User: The target is odorant binding protein 20: MFSLLVLGFLCGVSALTEEQQQIMESLHAECISQTGATEDMIVNARNGDFSEDNKLKCYMKCVFEELGVLDDDGKVDIDGILAMLPDEYKDVATTVFNKCGTQAGTDVCDAIFQTHKCYYAANSEHYFLP
The starting binder is a nanobody: QVQLQESGGGLVQAGGSLRLSCAKSGRGALILAMGWFRQAPGKEREFVAAISRSDGSTNYADSVKGRFTILRDKGMNTAYLQMNSLEPEDTAVYYCAAERFVPYRGGLEPFWGQGTQVTVSS

Backbone model:
């Protein structure tokens, strides 16, 4: 059986920001590779400029999918996302997630894109995209 | 679902080389590490080598250091085990293993391939 030390992780260290940064960087690289989203699209989205390009929409889906927080129907597992967040952000995030749920879209990529737009509109200060 | 498929096993003479591959298939899992275990007949499954996604750091069992090298592609979709200077004692079923990210507690979940036979003859 793998030990967490062999694989570079300690069980229960999800609060460490440096390890979270490495996971976020891995997601960023993997989801660009899968979708072809550009760095400009992602940077603009962090600032509320959501390009209507399917590459960006599917990038957002890819991030949630790779984190294991999308079910087979494309619904967002809010509890899964909250479990990953530092405690100081859980109350703010809960408010946003309960307001937005999983938005409707023309397909799963579009549904997740609309969900991200809702997150930004609900709290632009704490909006985050890897 | 996410699966691991090993390939590259076979029969080789002592002193020879083999290269095993392990390919991830399926979507929806960020793989944080991959590695190899082996199980000889009548023995317990033992660790061989592992490689981390984040910095590419590697770990090896003492019995294979200097002879085996673990490699990966950039996206951690494939891991390789280059096995040089093979000895009859290396005969085993070699299993690929991976740890994927799971959302709860920022945790890790191990999973396994079905194995590939390596036989080293004298």
């Amino acid at each position: 059986m793998f030990s967490l030390l062999v694989l570079g992780f300690l069980c229960g260290v999800s609060a460490l920001t440096e390890e979270q940064q490495q996971i976020m960087e891995s997601l960023h690289a993997e989801c660009i590779s899968q979708t072809g989203a550009t760095e400009d699209m992602i940077v603009n989205a962090r600032n509320g400029d959501f390009s209507e390009d399917n590459k960006l929409k599917c990038y957002m889906k890819c991030v949630f999918e790779e984190l294991g927080v999308l079910d087979d129907d494309g619904k967002v597992d809010i509890d899964g996302i909250l479990a990953m967040l530092p405690d100081e952000y859980k109350d703010v995030a809960t408010t946003v997630f309960n307001k937005c749920g999983t938005q409707a879209g023309t397909d799963v990529c579009d549904a997740i894109f609309q969900t991200h737009k809702c997150y930004y509109a609900a709290n632009s200060e704490h909006y985050f995209l890897p | 679902q996410v699966q691991l498929q090993e390939s590259g096993g076979g029969l080789v003479q002592a002193g020879g080389s083999l290269r095993l591959s392990c390919a991830k298939s399926g979507r929806g899992a960020l793989i944080l590490a991959m590695g190899w275990f082996r199980q000889a007949p009548g023995k317990e499954r033992e660790f061989v080598a592992a490689i981390s996604r984040s910095d590419g750091s590697t770990n090896y069992a003492d019995s294979v250091k200097g002879r085996f090298t673990i490699l990966r592609d950039k996206g951690m979709n494939t891991a390789y085990l280059q096995m040089n200077s093979l000895e009859p004692e290396d005969t085993a079923v070699y299993y690929c293993a991976a740890e994927r990210f799971v959302p709860y507690r920022g945790g890790l979940e191990p999973f396994w391939g079905q194995g590939t036979q390596v036989t080293v003859s004298s």
How does it sit on the target?

Advisor: None of these binders has been made or tested, so structures and outcomes alike are predictions. Numbering runs sequentially along each chain, without an antibody scheme.

In CDR1, L30 lies against target S26, L27 and E66. In CDR2, R53 forms a salt bridge with target E30. CDR3 sets F101 and P103 on a largely hydrophobic patch around target M84, with Y104 alongside.

User: Would G35K make the nanobody a stronger or a weaker candidate?

Advisor: Weaker, the prediction suggests. Neither residue at this CDR1 position holds a steady target contact, so contacts don't explain the loss. The pose shifts, perhaps because lysine needs more room. The starting sequence remains the working design.

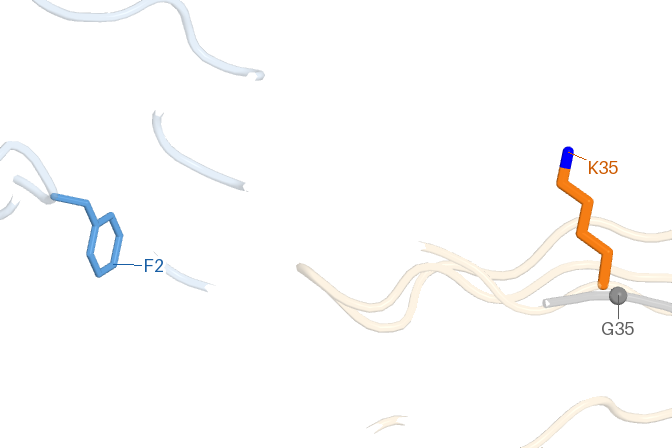
G35K near target F2, with the old residue gray, the new one orange and the target blue. Here and below, any dashes link polar atoms that lie close in one sampled model; the text follows the consensus of the predictions, so the two can differ.

User: Which way does binding move with F101H?

Advisor: Sharply downward, as modelled. F101 nestles against target I23, L67 and M84, while the histidine variant has no reliable pose. A smaller, more polar ring probably suits these greasy side chains poorly.

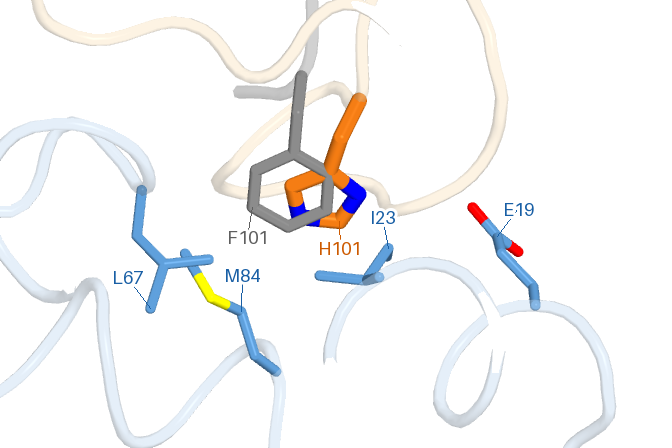
F101H with target E19, I23, L67 and M84.

User: What's the verdict on G106Y?

Advisor: Indifferent: predicted binding is about the same, so glycine stays. This CDR3 glycine has no steady target contact, whereas tyrosine hydrogen-bonds to target Q20 and rests against Q20 and M84. However, the pose shifts and binder Y104 leaves target A83, which may offset the gain.

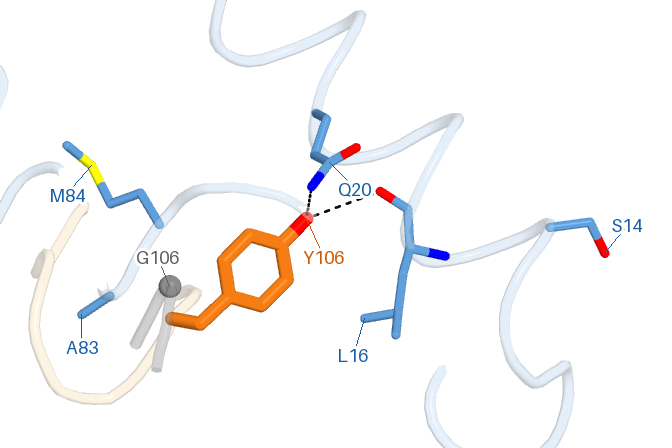
G106Y with target L16, Q20, A83 and M84.

User: Is L30K a stronger or a weaker candidate?

Advisor: Much weaker, by prediction. L30 fits against target S26, L27 and E66, and shares a backbone hydrogen bond with E66. With lysine, the binder cannot be placed confidently. Despite the acidic residues nearby, the site seems to prefer nonpolar packing to a charge.

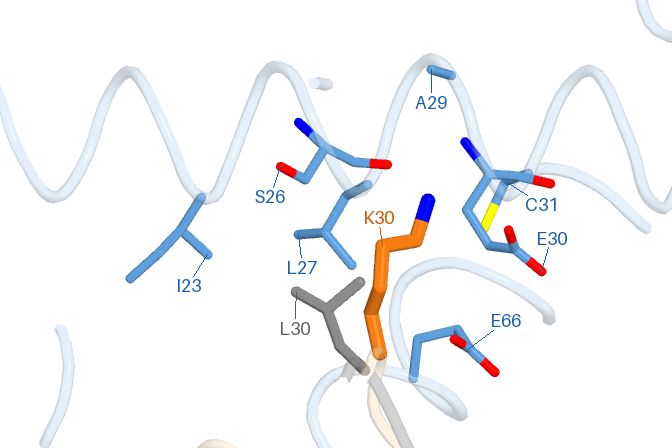
L30K laid onto the earlier pose, near target S26, L27, E30 and E66.

User: In which direction does G28P take binding?

Advisor: Neither way in the model, and the change is set aside. In CDR1, G28 only grazes target E65 and E66. Proline settles against E65, the pose shifts, and binder R27 gains a hydrogen bond to the backbone of target L70, all without evident benefit.

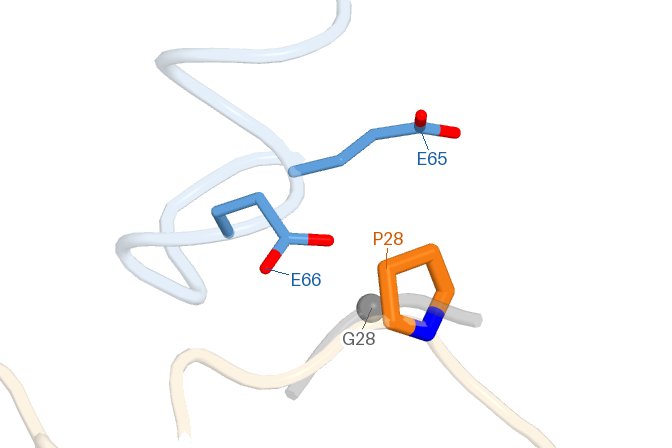
G28P beside target E65 and E66.

User: How does Y104K fare?

Advisor: Very unfavorably: predicted binding is far weaker. Tyrosine hydrogen-bonds to target D77 and lies across D79, G80 and A83, while the lysine variant finds no convincing pose. Positive charge alone apparently cannot replace those interactions.

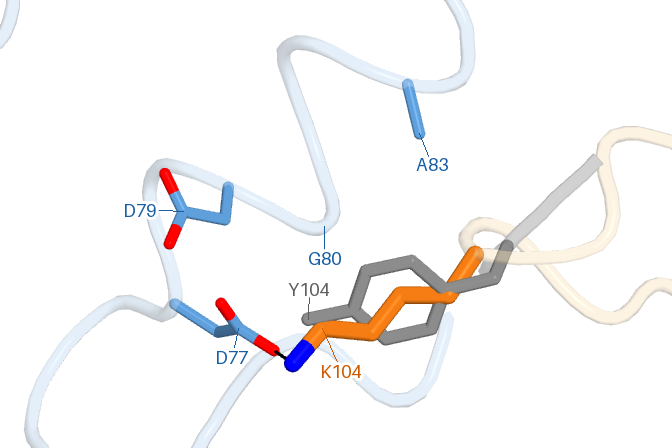
Y104K with target D77, D79, G80 and A83.

User: Would P103A strengthen or weaken binding?

Advisor: It is predicted to weaken it greatly. P103 sits against target V69, G80 and M84, and with alanine the placement becomes uncertain. Proline probably supplies both a nonpolar surface and a backbone constraint that shapes CDR3.

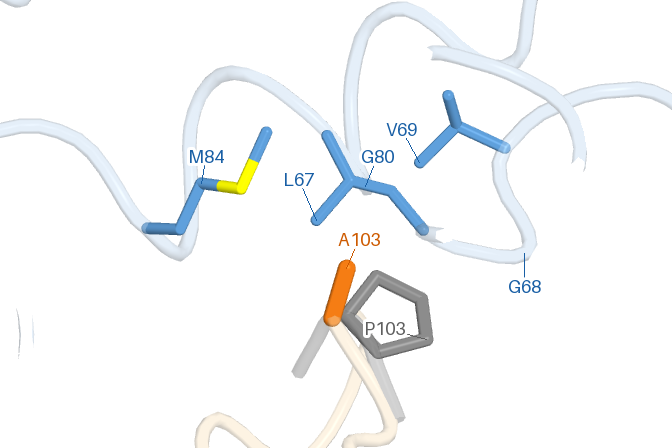
P103A with target L67, V69, G80 and M84.

User: Does binding go up or down with E99P?

Advisor: Far down, as computed. E99, in CDR3, touches target L7, and the variant has no dependable pose. That contact seems too modest to explain so much, so proline may be distorting the base of the loop.

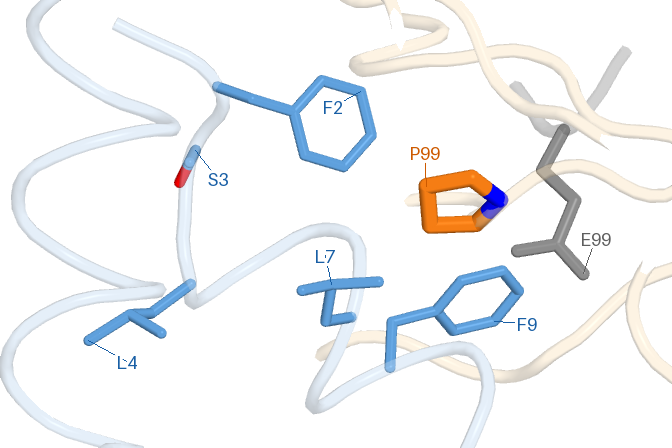
E99P near target F2, L4, L7 and F9.

User: What's the verdict on Y104D?

Advisor: Unfavorable: much weaker modelled binding, with no trustworthy pose. Aspartate lacks the ring that covers target G80 and A83, and its charge probably repels target D77 and D79.

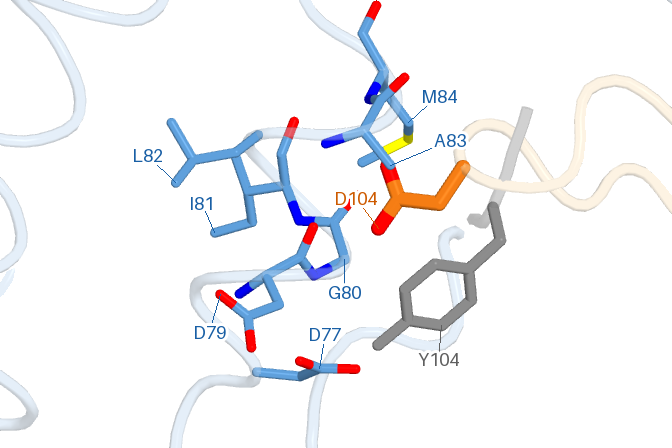
Y104D laid onto the earlier pose, near target D77, D79, G80 and A83.

User: And Y104E, stronger or weaker?

Advisor: Far weaker, the prediction says, and the pose is again unresolved. Glutamate reaches farther than aspartate, but it still replaces tyrosine's hydrogen bond to target D77 with likely repulsion.

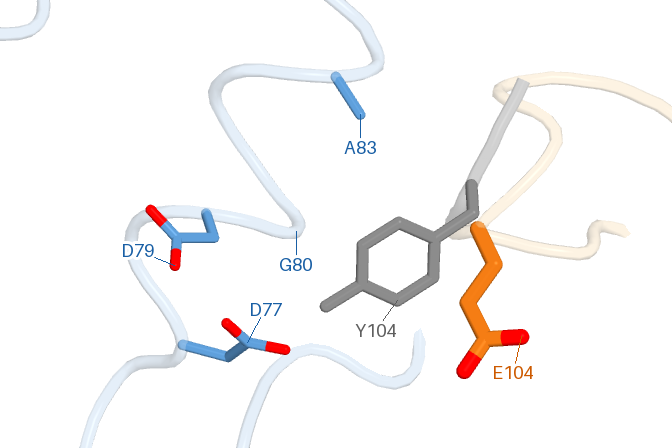
Y104E with target D77, D79, G80 and A83.

User: Which way does A33L move binding?

Advisor: Downward: predicted binding deteriorates. A33, in CDR1, just brushes target L7. Leucine makes no lasting target contact and the pose shifts, suggesting that the extra bulk disturbs how the nanobody sits.

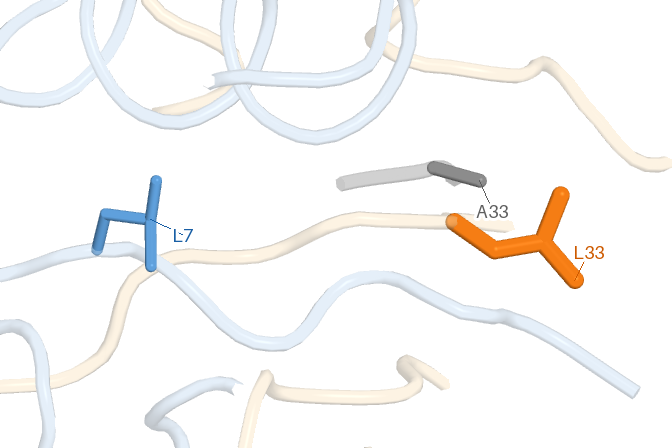
A33L near target L7.

User: How does L32M fare?

Advisor: Favorably: binding is predicted to be stronger, and this becomes the working design. L32 has no steady hold on the target, but methionine reaches from CDR1 to target Q22, I23 and S26 as the pose adjusts. Its flexible, unbranched chain probably follows the helix surface better.

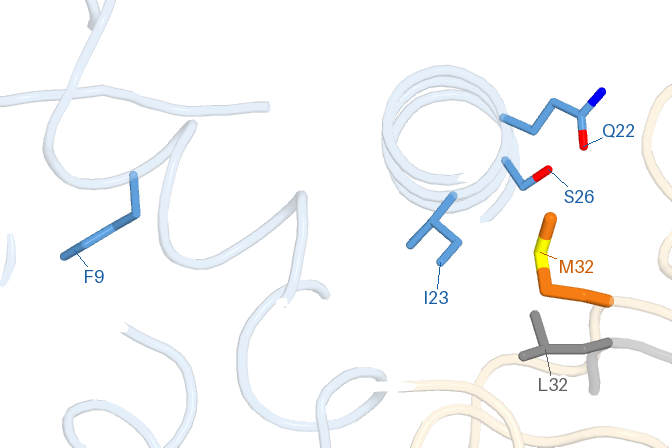
L32M with target F9, Q22, I23 and S26.

User: On that design, does P103I give a stronger or a weaker candidate?

Advisor: A far weaker one, as modelled. Isoleucine keeps proline's contacts with target G80 and M84 but loses V69. The pose shifts, bringing binder L30, A33 and L108 against target I23, L5 and F9, respectively, without rescuing it. Together with the alanine round, this suggests that proline's shape matters more than hydrophobicity alone.

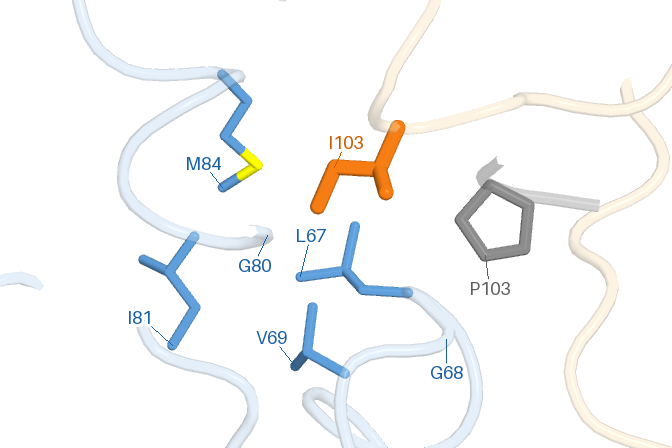
P103I with target V69, G80, I81 and M84.

User: Does Y104R move binding in either direction?

Advisor: Not appreciably in the prediction, so tyrosine stays. In the working design, it hydrogen-bonds to target D77 and the G80 backbone, and lies against D77, D79 and G80. Arginine gives up G80 but forms a salt bridge with D77 and still touches D79. The pose shifts, and binder L30 meets target I23.

Arginine's flat, hydrogen-bonding tip may stand in for tyrosine better than lysine can, though the lysine round lacks M32, which clouds the comparison.

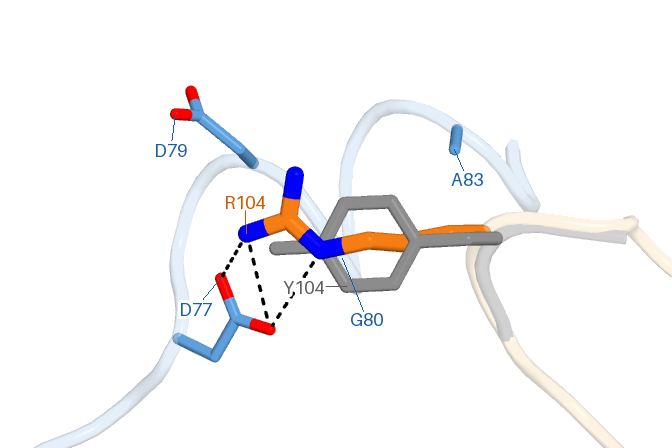
Y104R with target D77, D79, G80 and A83.

User: What's the verdict on R100K?

Advisor: Favorable: computed binding is stronger, and K100 joins M32 in the working design. Neither residue at this CDR3 position steadily touches the target. Binder L30 gains contact with target I23, so the effect may be indirect, but the contacts leave the cause unclear.

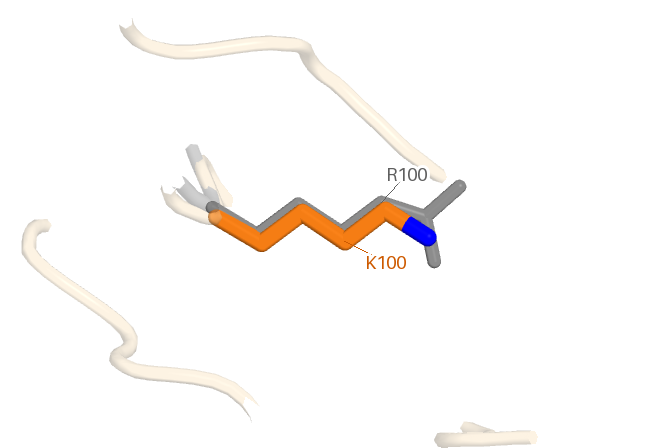
R100K, with no target residue close enough to draw.

User: Would G106W be stronger or weaker?

Advisor: Stronger, by prediction, and the change is kept. Where glycine has no steady contact, tryptophan spreads over target L16, Q20, M24 and M84 and hydrogen-bonds to the M84 backbone. Elsewhere, binder R27 gains packing against target D71, while binder L30, M32 and Y104 lose theirs against target I23, Q22 and D77, respectively.

Unlike tyrosine, the larger ring system engages the nonpolar L16 and M24 of the target. That may explain the difference, although the working design also differs between those rounds.

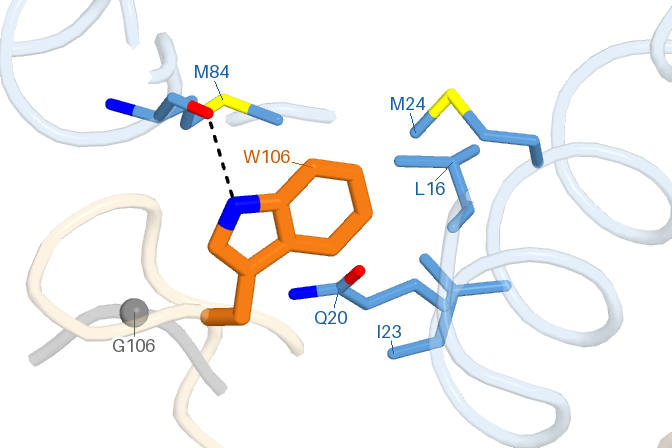
G106W with target L16, Q20, I23, M24 and M84.

User: Which way does binding go with M32F?

Advisor: Steeply downward in the model, so methionine stays. Both residues touch target I23 and S26. Binder R27 trades packing against target D71 for E65, a backbone hydrogen bond to target E66 passes from binder A29 to L30, and binder Y104 loses target A83. These rearrangements don't clearly explain so large a drop, though a rigid ring may fit the helix less well.

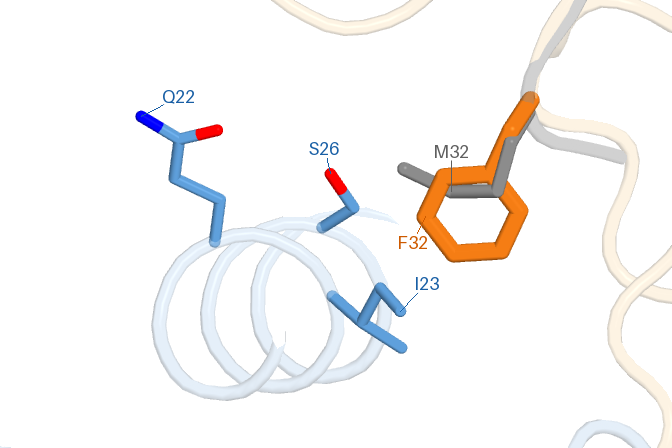
M32F with target Q22, I23 and S26.

User: Which design comes out best overall?

Advisor: The one carrying L32M, R100K and G106W. It is predicted to bind far better than the start, with a confidently modelled interface.

Its sequence is: QVQLQESGGGLVQAGGSLRLSCAKSGRGALIMAMGWFRQAPGKEREFVAAISRSDGSTNYADSVKGRFTILRDKGMNTAYLQMNSLEPEDTAVYYCAAEKFVPYRWGLEPFWGQGTQVTVSS

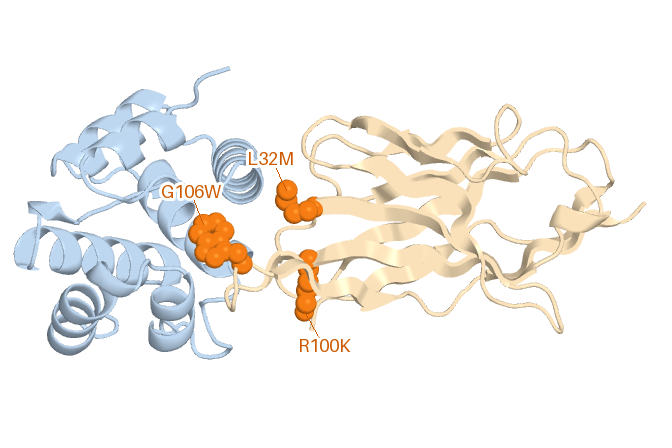
The final complex, with the target pale blue, the binder pale orange and the changed side chains as orange spheres.

User: What does this target want from a binder?

Advisor: The predictions favor nonpolar coverage around target M84, supplied by phenylalanine at binder position 101, proline at 103 and tryptophan at 106. Position 104 suits a flat hydrogen-bond donor, tyrosine or arginine, beside target D77 and D79. Lysine is preferred to arginine at 100, for unclear reasons.

In CDR1, they favor leucine at 30 and flexible methionine at 32 against the target helix spanning I23 to L27. Binder R27 forms salt bridges with target E65 and D72, as binder R53 does with target E30, though no round tests either arginine.

The predictions argue against lysine or acidic residues at binder position 104, histidine at 101, alanine or isoleucine at 103, lysine at 30 and proline at 99. They also disfavor phenylalanine at 32, leucine at 33 and lysine at 35, where added bulk seems hard to accommodate.